# Reading a Nanobody Interface Built Around a Target Arginine

The most distinctive feature of this binding site is an arginine on the target: a long, positively charged side chain in a loop, with small residues and a tryptophan nearby. A binder that covers it has to deal with that charge. The target is a DUF4440 domain-containing protein from Achromobacter, and the binder is a nanobody, a single antibody domain that makes contact mainly through three loops, CDR1 to CDR3.

Target sequence: MPDLSSHCQRLALDAHTRIEQWIGTPDAPDSQLADLLENFAPGFSMIAADGQRLSATALPALFASLRGARPGLKIDIDELAVLHADTASVLLSYRERHAWSAGATQRRATVLFTVQAGSQPKWAHLQETWA

Starting nanobody sequence: QVQLQESGGGLVQAGGSLRLSCAASGSISSMDQLGWYRQAPGKQRELVAVIYRTRITYADSVKGRFTISRDNAKNTVYLQMDSLRPEDTAVYYCNAISESYGMYAYWGQGTQVTVSS

The predicted pose of the binder on its target:
């Protein structure tokens, strides 16, 4: 499986950089939201860190609400590992740490990427846990 | 859904005081963050004061002059603004963040504060 695992690892890191910029920058342009949303498969689903279930249809309103909500947010990803990979999917785990002027949080995540032939890998499922 | 409604804005002379209130349509005791932000014309929205869990943080420009507080029984967040300056002129927004569902932010519509010299 040449490069799919490495590609998905880069996509995970890049997505968190975009999330950091979105949440951390007041008045970030709407084009940044649109670009961020392109990372998710149409059937994307998520179990949030508190155990609540979300679907792809919830993401636009959720991210729109978060524009600039934590100015200066920094997100650090470490412990990034490939748990499984095949020709059409990659399962990653990582630790995600947030810091901003008023606080800090930490979560651990597992994400499934899937790829359709001829297209970029997309986030298919994400599970997060407070750590 | 939680709705936030600010009040208490207005015109005040430099050196004066105002108290802003933010009434929530639901419980604020379950929120992980409560805060006040402001946006002056042509500028980006900036943090003014935040309660995150038990920690209170102020922007450097307002430390010693502004005080954030909350009344959970009334589902209301306050911003006491003393020693006001013309550069405090802005629309002030109330904000609440729940870390449920990954993170979701609620914003009020804003209240205008104008400080005349």
């Amino acid at each position: 499986m040449p490069d799919l695992s490495s590609h998905c690892q880069r996509l995970a890191l890049d997505a968190h950089t975009r999330i950091e910029q979105w949440i951390g920058t007041p008045d970030a342009p709407d084009s940044q939201l649109a670009d961020l949303l392109e990372n998710f498969a149409p059937g994307f689903s998520m179990i949030a860190a508190d155990g609540q279930r979300l679907s792809a249809t919830a993401l636009p309103a959720l991210f729109a609400s978060l524009r600039g909500a934590r100015p200066g947010l920094k997100i650090d990803i470490d412990e990034l590992a490939v748990l499984h990979a095949d020709t059409a999917s990659v399962l990653l785990s990582y630790r995600e740490r947030h810091a901003w002027s008023a606080g800090a949080t930490q979560r651990r995540a597992t994400v499934l990427f899937t790829v359709q032939a001829g297209s970029q890998p997309k986030w298919a499922h994400l599970q997060e846990t407070w750590a | 859904q939680v709705q936030l409604q600010e009040s208490g804005g207005g015109l005040v002379q430099a050196g004066g005081s105002l108290r802003l209130s933010c009434a929530a349509s639901g419980s604020i005791s379950s929120m992980d963050q409560l805060g006040w932000y402001r946006q002056a014309p042509g500028k980006q929205r900036e943090l003014v004061a935040v309660i995150y869990r038990t920690r209170i943080t102020y922007a450097d420009s307002v430390k010693g002059r502004f005080t954030i507080s909350r009344d959970n029984a009334k589902n209301t967040v306050y911003l006491q603004m003393d020693s006001l300056r013309p550069e405090d002129t802005a629309v002030y927004y109330c904000n609440a963040i729940s870390e449920s569902y990954g993170m979701y932010a609620y914003w009020g519509q804003g209240t205008q504060v104008t400080v005349s010299s």

Residues are numbered sequentially along each chain as shown, not by an antibody scheme. Every structure, contact and outcome described here comes from a structure prediction model; none has been measured in an assay.

The arginine is the target's Arg70. In the starting model, the nanobody's Gln33 (CDR1) hydrogen-bonds to it, Glu99 (CDR3) forms a salt bridge with it, and Ile97 and Met103 (CDR3) pack against it. To one side, Tyr52 (CDR2) lies on the target's Trp100, Ala102 and Gly103. To the other, Tyr101 and Tyr104 (CDR3) reach Gln52, Leu54, Leu62 and Ser65. All substitutions below are in the nanobody, and each mutant is compared with the reference, the best design so far.

## Threonine in place of Arg55

This mutant changes one CDR2 residue, and predicted affinity stays about the same. Arg55 only grazes the target's Ser101, Ala102 and Gly103, and Thr55 makes no steady contact at all. Probably little is lost because the arginine was contributing little. The reference remains the starting design.

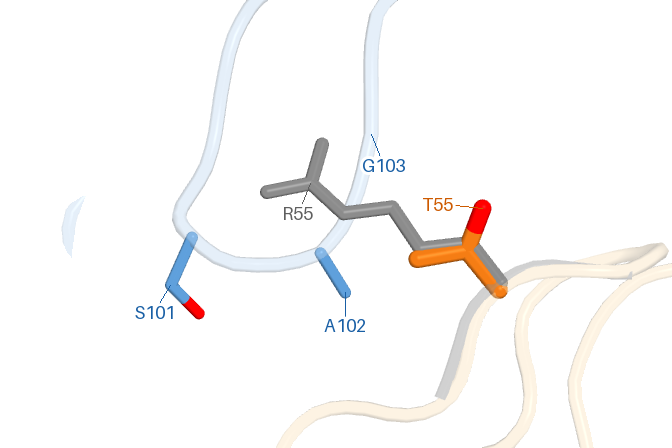
Threonine in place of Arg55, with the old side chain gray, the new one orange and the target's Ser101, Ala102 and Gly103 blue. The close-ups each come from a single predicted structure, whose polar contacts are dashed; the text follows the consensus of the predictions, so the two can differ.

## Glutamate in place of Gln33

Here a neutral CDR1 side chain becomes an acidic one of similar size, and predicted affinity rises. Gln33 hydrogen-bonds to the target's Arg70; Glu33 forms a salt bridge with it. Opposite charges plausibly suit this spot better than a neutral amide, even though two contacts elsewhere disappear, Val50 on Ala102 and Ser100 with Asp50. The mutant becomes the reference, now with two acids facing Arg70.

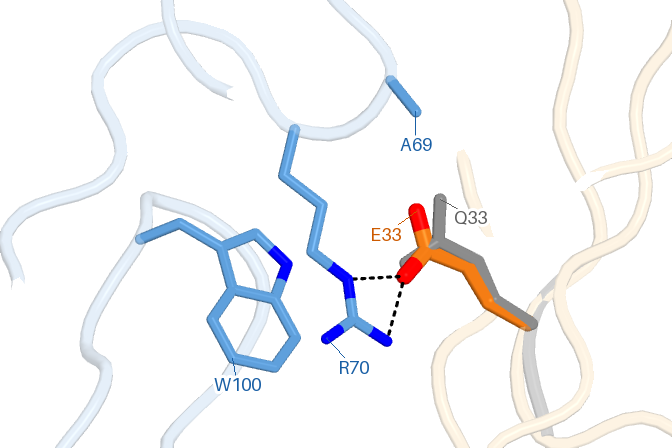
Glutamate in place of Gln33, beside the target's Ala69, Arg70 and Trp100.

## Alanine in place of Ile97, with asparagine in place of Ser100

With these two CDR3 substitutions together, predicted affinity falls sharply. Ile97 packs on the target's Ala69 and Arg70, whereas Ala97 has no steady contact. Position 100 changes less: serine brushes Asp50, and asparagine brushes Asp50 and Gln52. The lost hydrophobic bulk at 97 is a likely contributor, but the pair does not isolate it. The reference is unchanged.

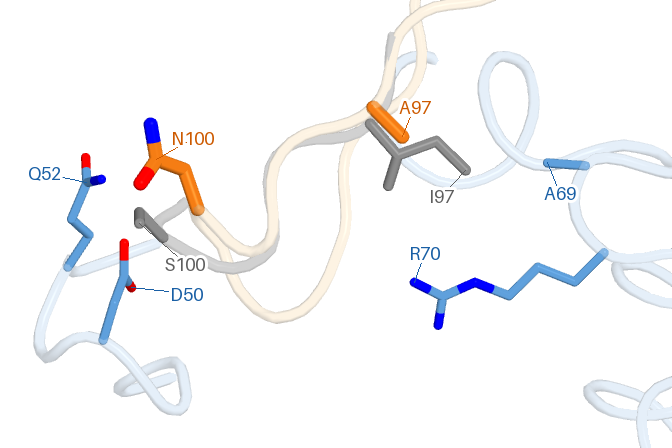
Alanine in place of Ile97 and asparagine in place of Ser100, near the target's Asp50, Gln52, Ala69 and Arg70.

## Tryptophan in place of Glu99

This single CDR3 substitution replaces an acid with a large aromatic, and predicted affinity falls by a wide margin. Glu99 pairs with the target's Arg70 and packs on Trp130. Trp99 still packs on Trp130 and adds Thr105, but the salt bridge is gone. Other residues even gain hydrogen bonds, Tyr52 to the backbone of Ala104 and Tyr101 to Gln52. The likeliest reading is that extra packing does not repay the lost charge pairing. Glu99 stays in the reference.

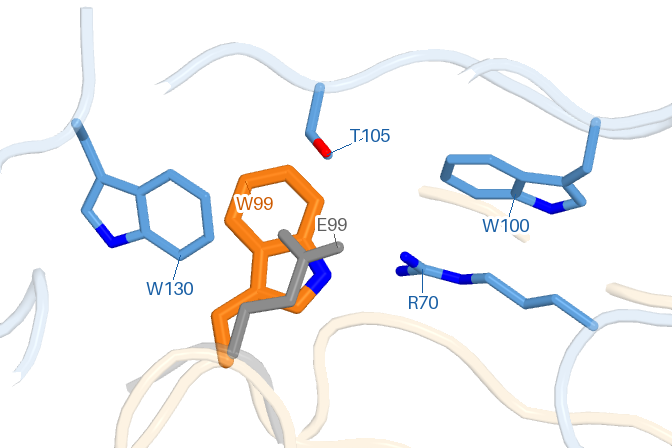
Tryptophan in place of Glu99, with the target's Arg70, Trp100, Thr105 and Trp130.

## Valine in place of Tyr101

Predicted affinity is essentially unchanged when this CDR3 aromatic becomes a small aliphatic residue. Both residues use their backbone to hydrogen-bond to the target's Asp50. The side chain's packing moves from Gln52 to Leu54. Because the backbone bond survives, the identity of the side chain may matter little here. The reference keeps Tyr101.

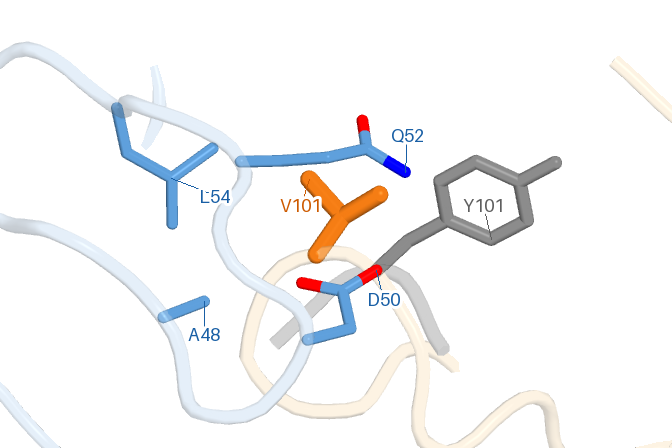
Valine in place of Tyr101, around the target's Ala48, Asp50, Gln52 and Leu54.

## Glycine in place of Tyr101, with leucine in place of Gly102

This pair shifts the side chain one position along CDR3, and predicted affinity again holds level. Gly101 loses both the backbone hydrogen bond to Asp50 and the packing on Gln52, keeping only light contacts. Leu102, in turn, packs on the target's Met46, Leu54 and Leu62, where Gly102 made only slight contact. The new hydrophobic packing may offset the loss, though the two effects are not separated. The reference stands.

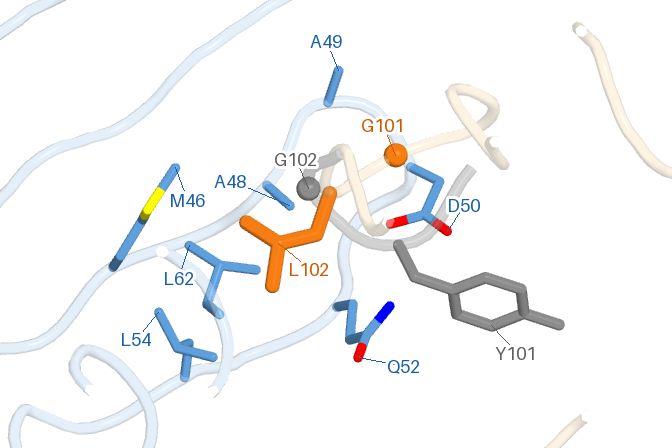
Glycine in place of Tyr101 and leucine in place of Gly102, with the target's Met46, Asp50, Gln52, Leu54 and Leu62 among the residues drawn.

## Asparagine in place of Arg55, with aspartate in place of Thr57

Two CDR2 residues change together, and predicted affinity rises. Arg55 makes only passing contact with the loop at Ser101 to Gly103; Asn55 hydrogen-bonds to the backbone of Ala102. Thr57 packs on Ala102; Asp57 instead hydrogen-bonds to the target's Ser101. Val50 also regains its packing on Ala102. Short polar side chains appear to suit this polar loop, but the credit belongs to the pair. Both substitutions enter the reference.

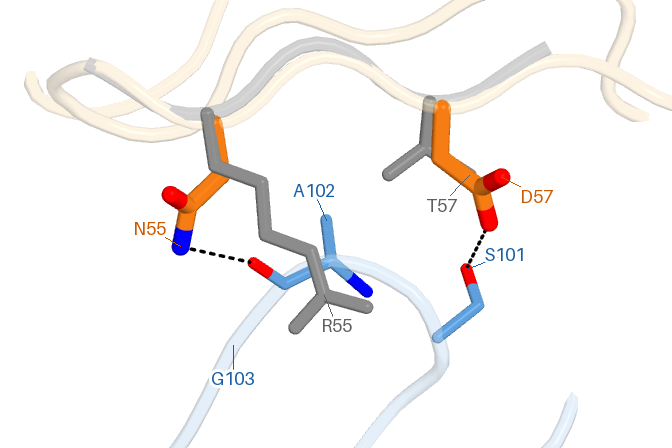
Asparagine in place of Arg55 and aspartate in place of Thr57, facing the target's Ser101, Ala102 and Gly103.

## Methionine in place of Tyr104

In this CDR3 mutant, predicted affinity barely moves. Tyr104 packs on the target's Leu62 and Ser65; Met104 keeps Leu62 and gives up Ser65. The hydrogen bond from Asp57 to Ser101 also drops out. A flexible hydrophobic side chain seems able to stand in for the aromatic ring against a leucine. Tyr104 remains in the reference.

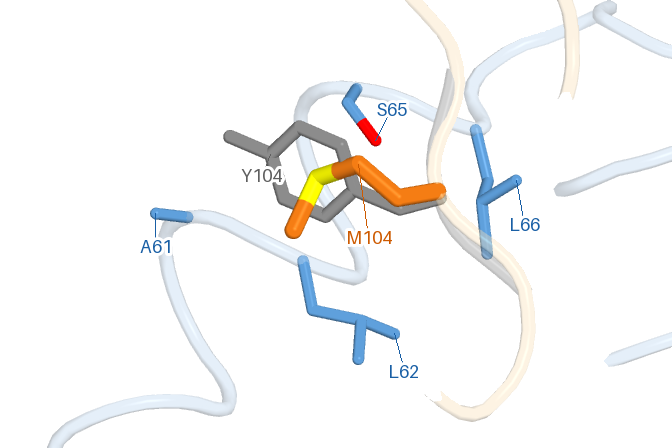
Methionine in place of Tyr104, near the target's Ala61, Leu62, Ser65 and Leu66.

## Leucine in place of Tyr52, with tyrosine in place of Ser100

One substitution is in CDR2 and the other in CDR3, and together they make predicted affinity fall. Leu52 still packs on the target's Trp100 and Ala102 but loses Gly103. Tyr100, though much larger than serine, only skims Asp50 and Gln52. Further away, the Glu99 salt bridge with Arg70 and the Asp57 hydrogen bond to Ser101 both vanish. Losing that charge pairing could account for much of the drop, but which substitution causes it is unclear. The reference does not change.

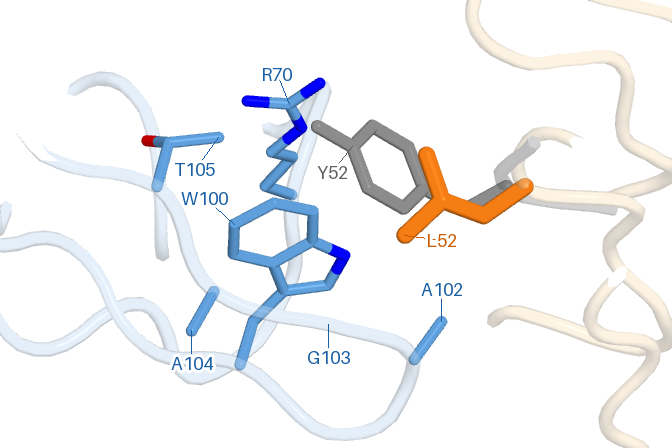
Leucine in place of Tyr52, with the target's Arg70, Trp100, Ala102 and Gly103 among the residues drawn.

## Leucine in place of Glu33, with serine in place of Glu99

This mutant removes both acids that face Arg70, and predicted affinity falls drastically. In the reference, each forms a salt bridge with that arginine, and Glu99 also packs on Trp130. For the mutant, the model gives no binding arrangement reliable enough to read contacts from. Leaving the arginine without a negative partner is the probable cause, with the two positions' shares unresolved. Both glutamates stay.

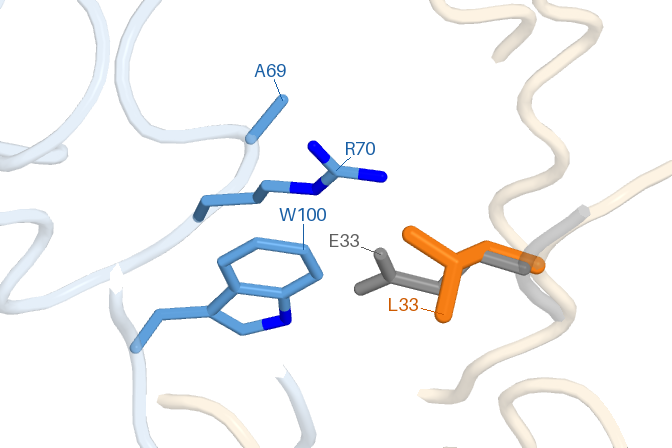
Leucine in place of Glu33, laid onto the earlier design's pose beside the target's Ala69, Arg70 and Trp100.

## Glycine in place of Tyr52, with threonine in place of Tyr104

Two aromatic residues are trimmed at once, and predicted affinity falls. Tyr52 packs on the target's Trp100, Ala102 and Gly103, while Gly52 merely touches Ala102. Tyr104 packs on Leu62 and Ser65, while Thr104 has only faint contact with Leu62 and Leu66. Glu33 and Asn55 pick up some new contacts, evidently not enough to compensate. Lost aromatic surface is a reasonable explanation, shared between the two sites. The reference is kept.

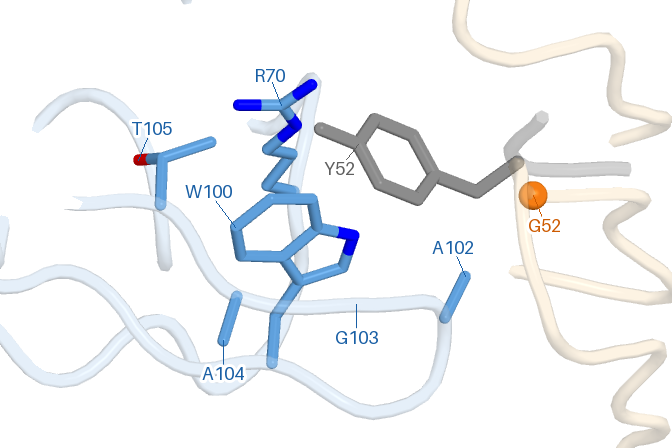
Glycine in place of Tyr52, with the target's Trp100, Ala102, Gly103 and Ala104 among the residues drawn.

## Glycine in place of Tyr101, with glycine in place of Met103

Two larger CDR3 side chains are removed, and predicted affinity rises. Gly101 keeps the backbone hydrogen bond to Asp50 but gives up packing on Gln52 and Leu54. Met103 packs on the target's Ile23, Leu66 and Arg70; Gly103 only grazes Leu62 and Leu66. Ala105 loses its packing on Ser65 too. The listed contacts mostly shrink, so they do not explain the gain. The double mutant becomes the reference.

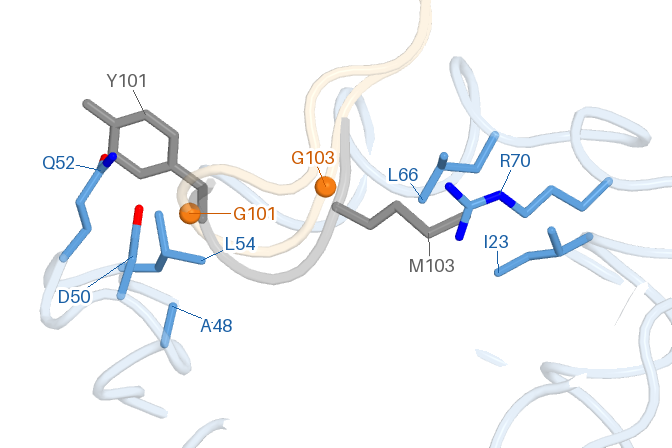
Glycine in place of Tyr101 and of Met103, with the target's Ile23, Asp50, Gln52, Leu54, Leu66 and Arg70 among the residues drawn.

## Lysine in place of Asn55, with tryptophan in place of Gly101

This pair puts larger side chains into CDR2 and CDR3, and predicted affinity falls. Asn55 and Lys55 alike make only light contact with the target's Ala102. Trp101 retains the backbone hydrogen bond to Asp50 and adds packing on Gln52 and Leu54. More contact therefore accompanies a poorer prediction, and the contacts do not say why. The reference retains Asn55 and Gly101.

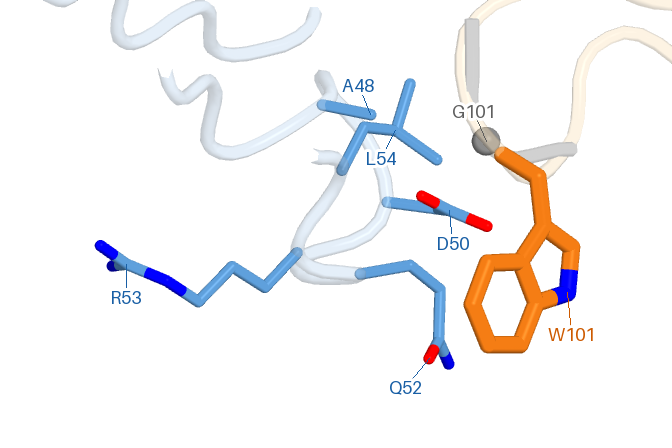
Tryptophan in place of Gly101, near the target's Ala48, Asp50, Gln52, Arg53 and Leu54.

## Leucine in place of Ile97, with isoleucine in place of Ala105

Both CDR3 substitutions keep hydrophobic character, yet predicted affinity falls steeply. Ile97 packs on the target's Ala69; Leu97 packs on Arg70 instead. Ile105 gains packing on Ser65 and Ala69, and the backbone hydrogen bond that Ala105 makes to Ser65 is no longer seen. Neighbors suffer as well: Glu33 loses a hydrogen bond to Trp100, and Trp107 loses one to the backbone of Ser65. A change of shape or size may disturb this close-packed area, but the pair leaves the source open. The reference is unaltered.

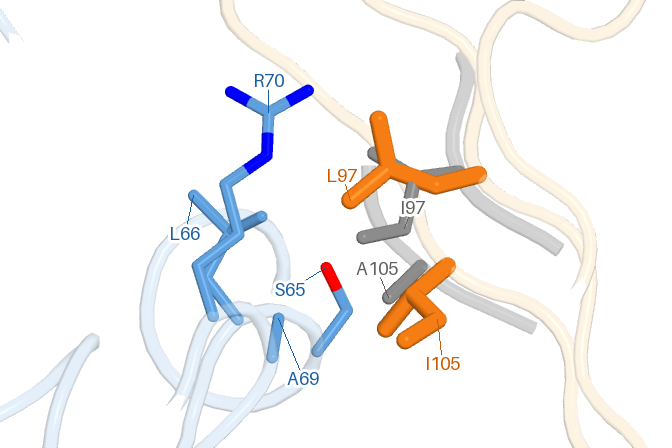
Leucine in place of Ile97 and isoleucine in place of Ala105, around the target's Ser65, Leu66, Ala69 and Arg70.

## Isoleucine in place of Gly101

Alone, this CDR3 substitution makes predicted affinity fall. Ile101 preserves the backbone hydrogen bond to the target's Asp50 and adds packing on Gln52. Nothing in these contacts accounts for the loss; they show only that added packing at this position is not enough to help. Gly101 stays in the reference.

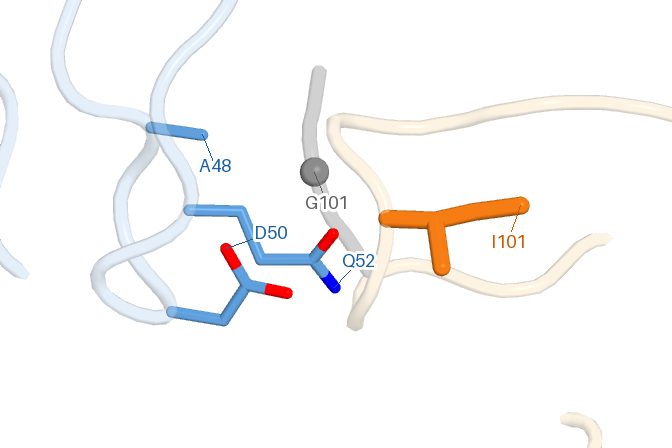
Isoleucine in place of Gly101, beside the target's Ala48, Asp50 and Gln52.

## Glutamate in place of Tyr52, with serine in place of Gly102

An acid replaces the CDR2 aromatic while CDR3 gains a small polar side chain, and predicted affinity falls heavily. Glu52 packs on the target's Ala102 but loses Trp100 and Gly103. Ser102 packs on Met46 and Leu62, and Ser100 gains hydrogen bonds to Asp50 and Gln52. Exchanging an aromatic for a charged side chain beside Trp100 is a plausible reason, though Ser102 may contribute. The reference stays as it was.

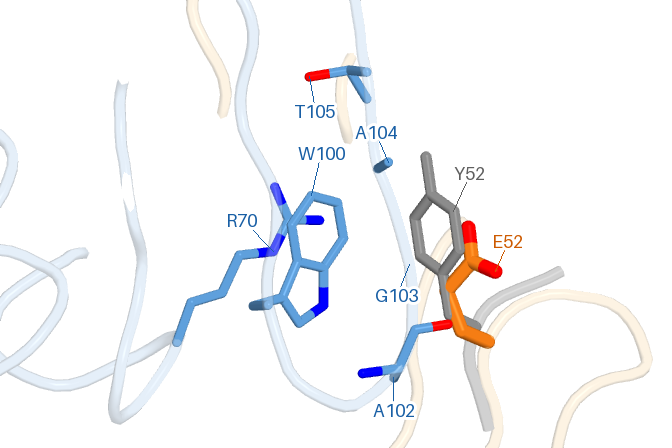
Glutamate in place of Tyr52, with the target's Arg70, Trp100, Ala102 and Gly103 among the residues drawn.

## The final design

The best design is the reference carrying Glu33, Asn55, Asp57, Gly101 and Gly103. Its predicted affinity is far higher than that of the starting nanobody, and its modelled interface is confident.

Final nanobody sequence: QVQLQESGGGLVQAGGSLRLSCAASGSISSMDELGWYRQAPGKQRELVAVIYRTNIDYADSVKGRFTISRDNAKNTVYLQMDSLRPEDTAVYYCNAISESGGGYAYWGQGTQVTVSS

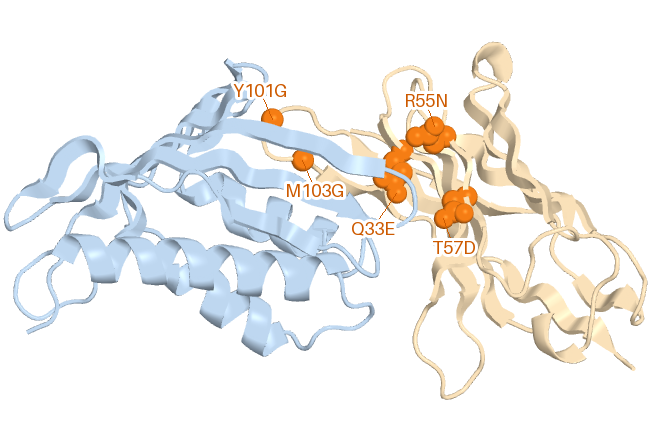
The whole final complex, with the target pale blue, the nanobody pale orange and the side chains that differ from the start as orange spheres.

## What this target wants from a binder

The predictions favor negative charge around the target's Arg70. Position 33 does better with glutamate than with glutamine, and position 99 should keep its glutamate: tryptophan alone is costly there, and removing both acids is severe.

Position 52 appears to want an aromatic side chain against Trp100, Ala102 and Gly103. Leucine, glycine and glutamate all accompany losses, though always with a second substitution. At 55 and 57, the asparagine and aspartate pair is favored beside Ser101 and Ala102; their separate contributions are unknown.

In CDR3, glycine at 101 is favored once 103 is also glycine. Isoleucine then lowers the prediction, as does tryptophan paired with Lys55, although valine was tolerated earlier, when Met103 was present. Position 104 accepts tyrosine or methionine against Leu62. Ile97 and Ala105 are best left alone, since changes involving them coincide with large losses, but no single substitution tests either.

The broader caution is that added packing is a poor guide here. Several mutants touch more of the target and still fare worse, so the predictions favor keeping the charge pairing with Arg70 ahead of filling space.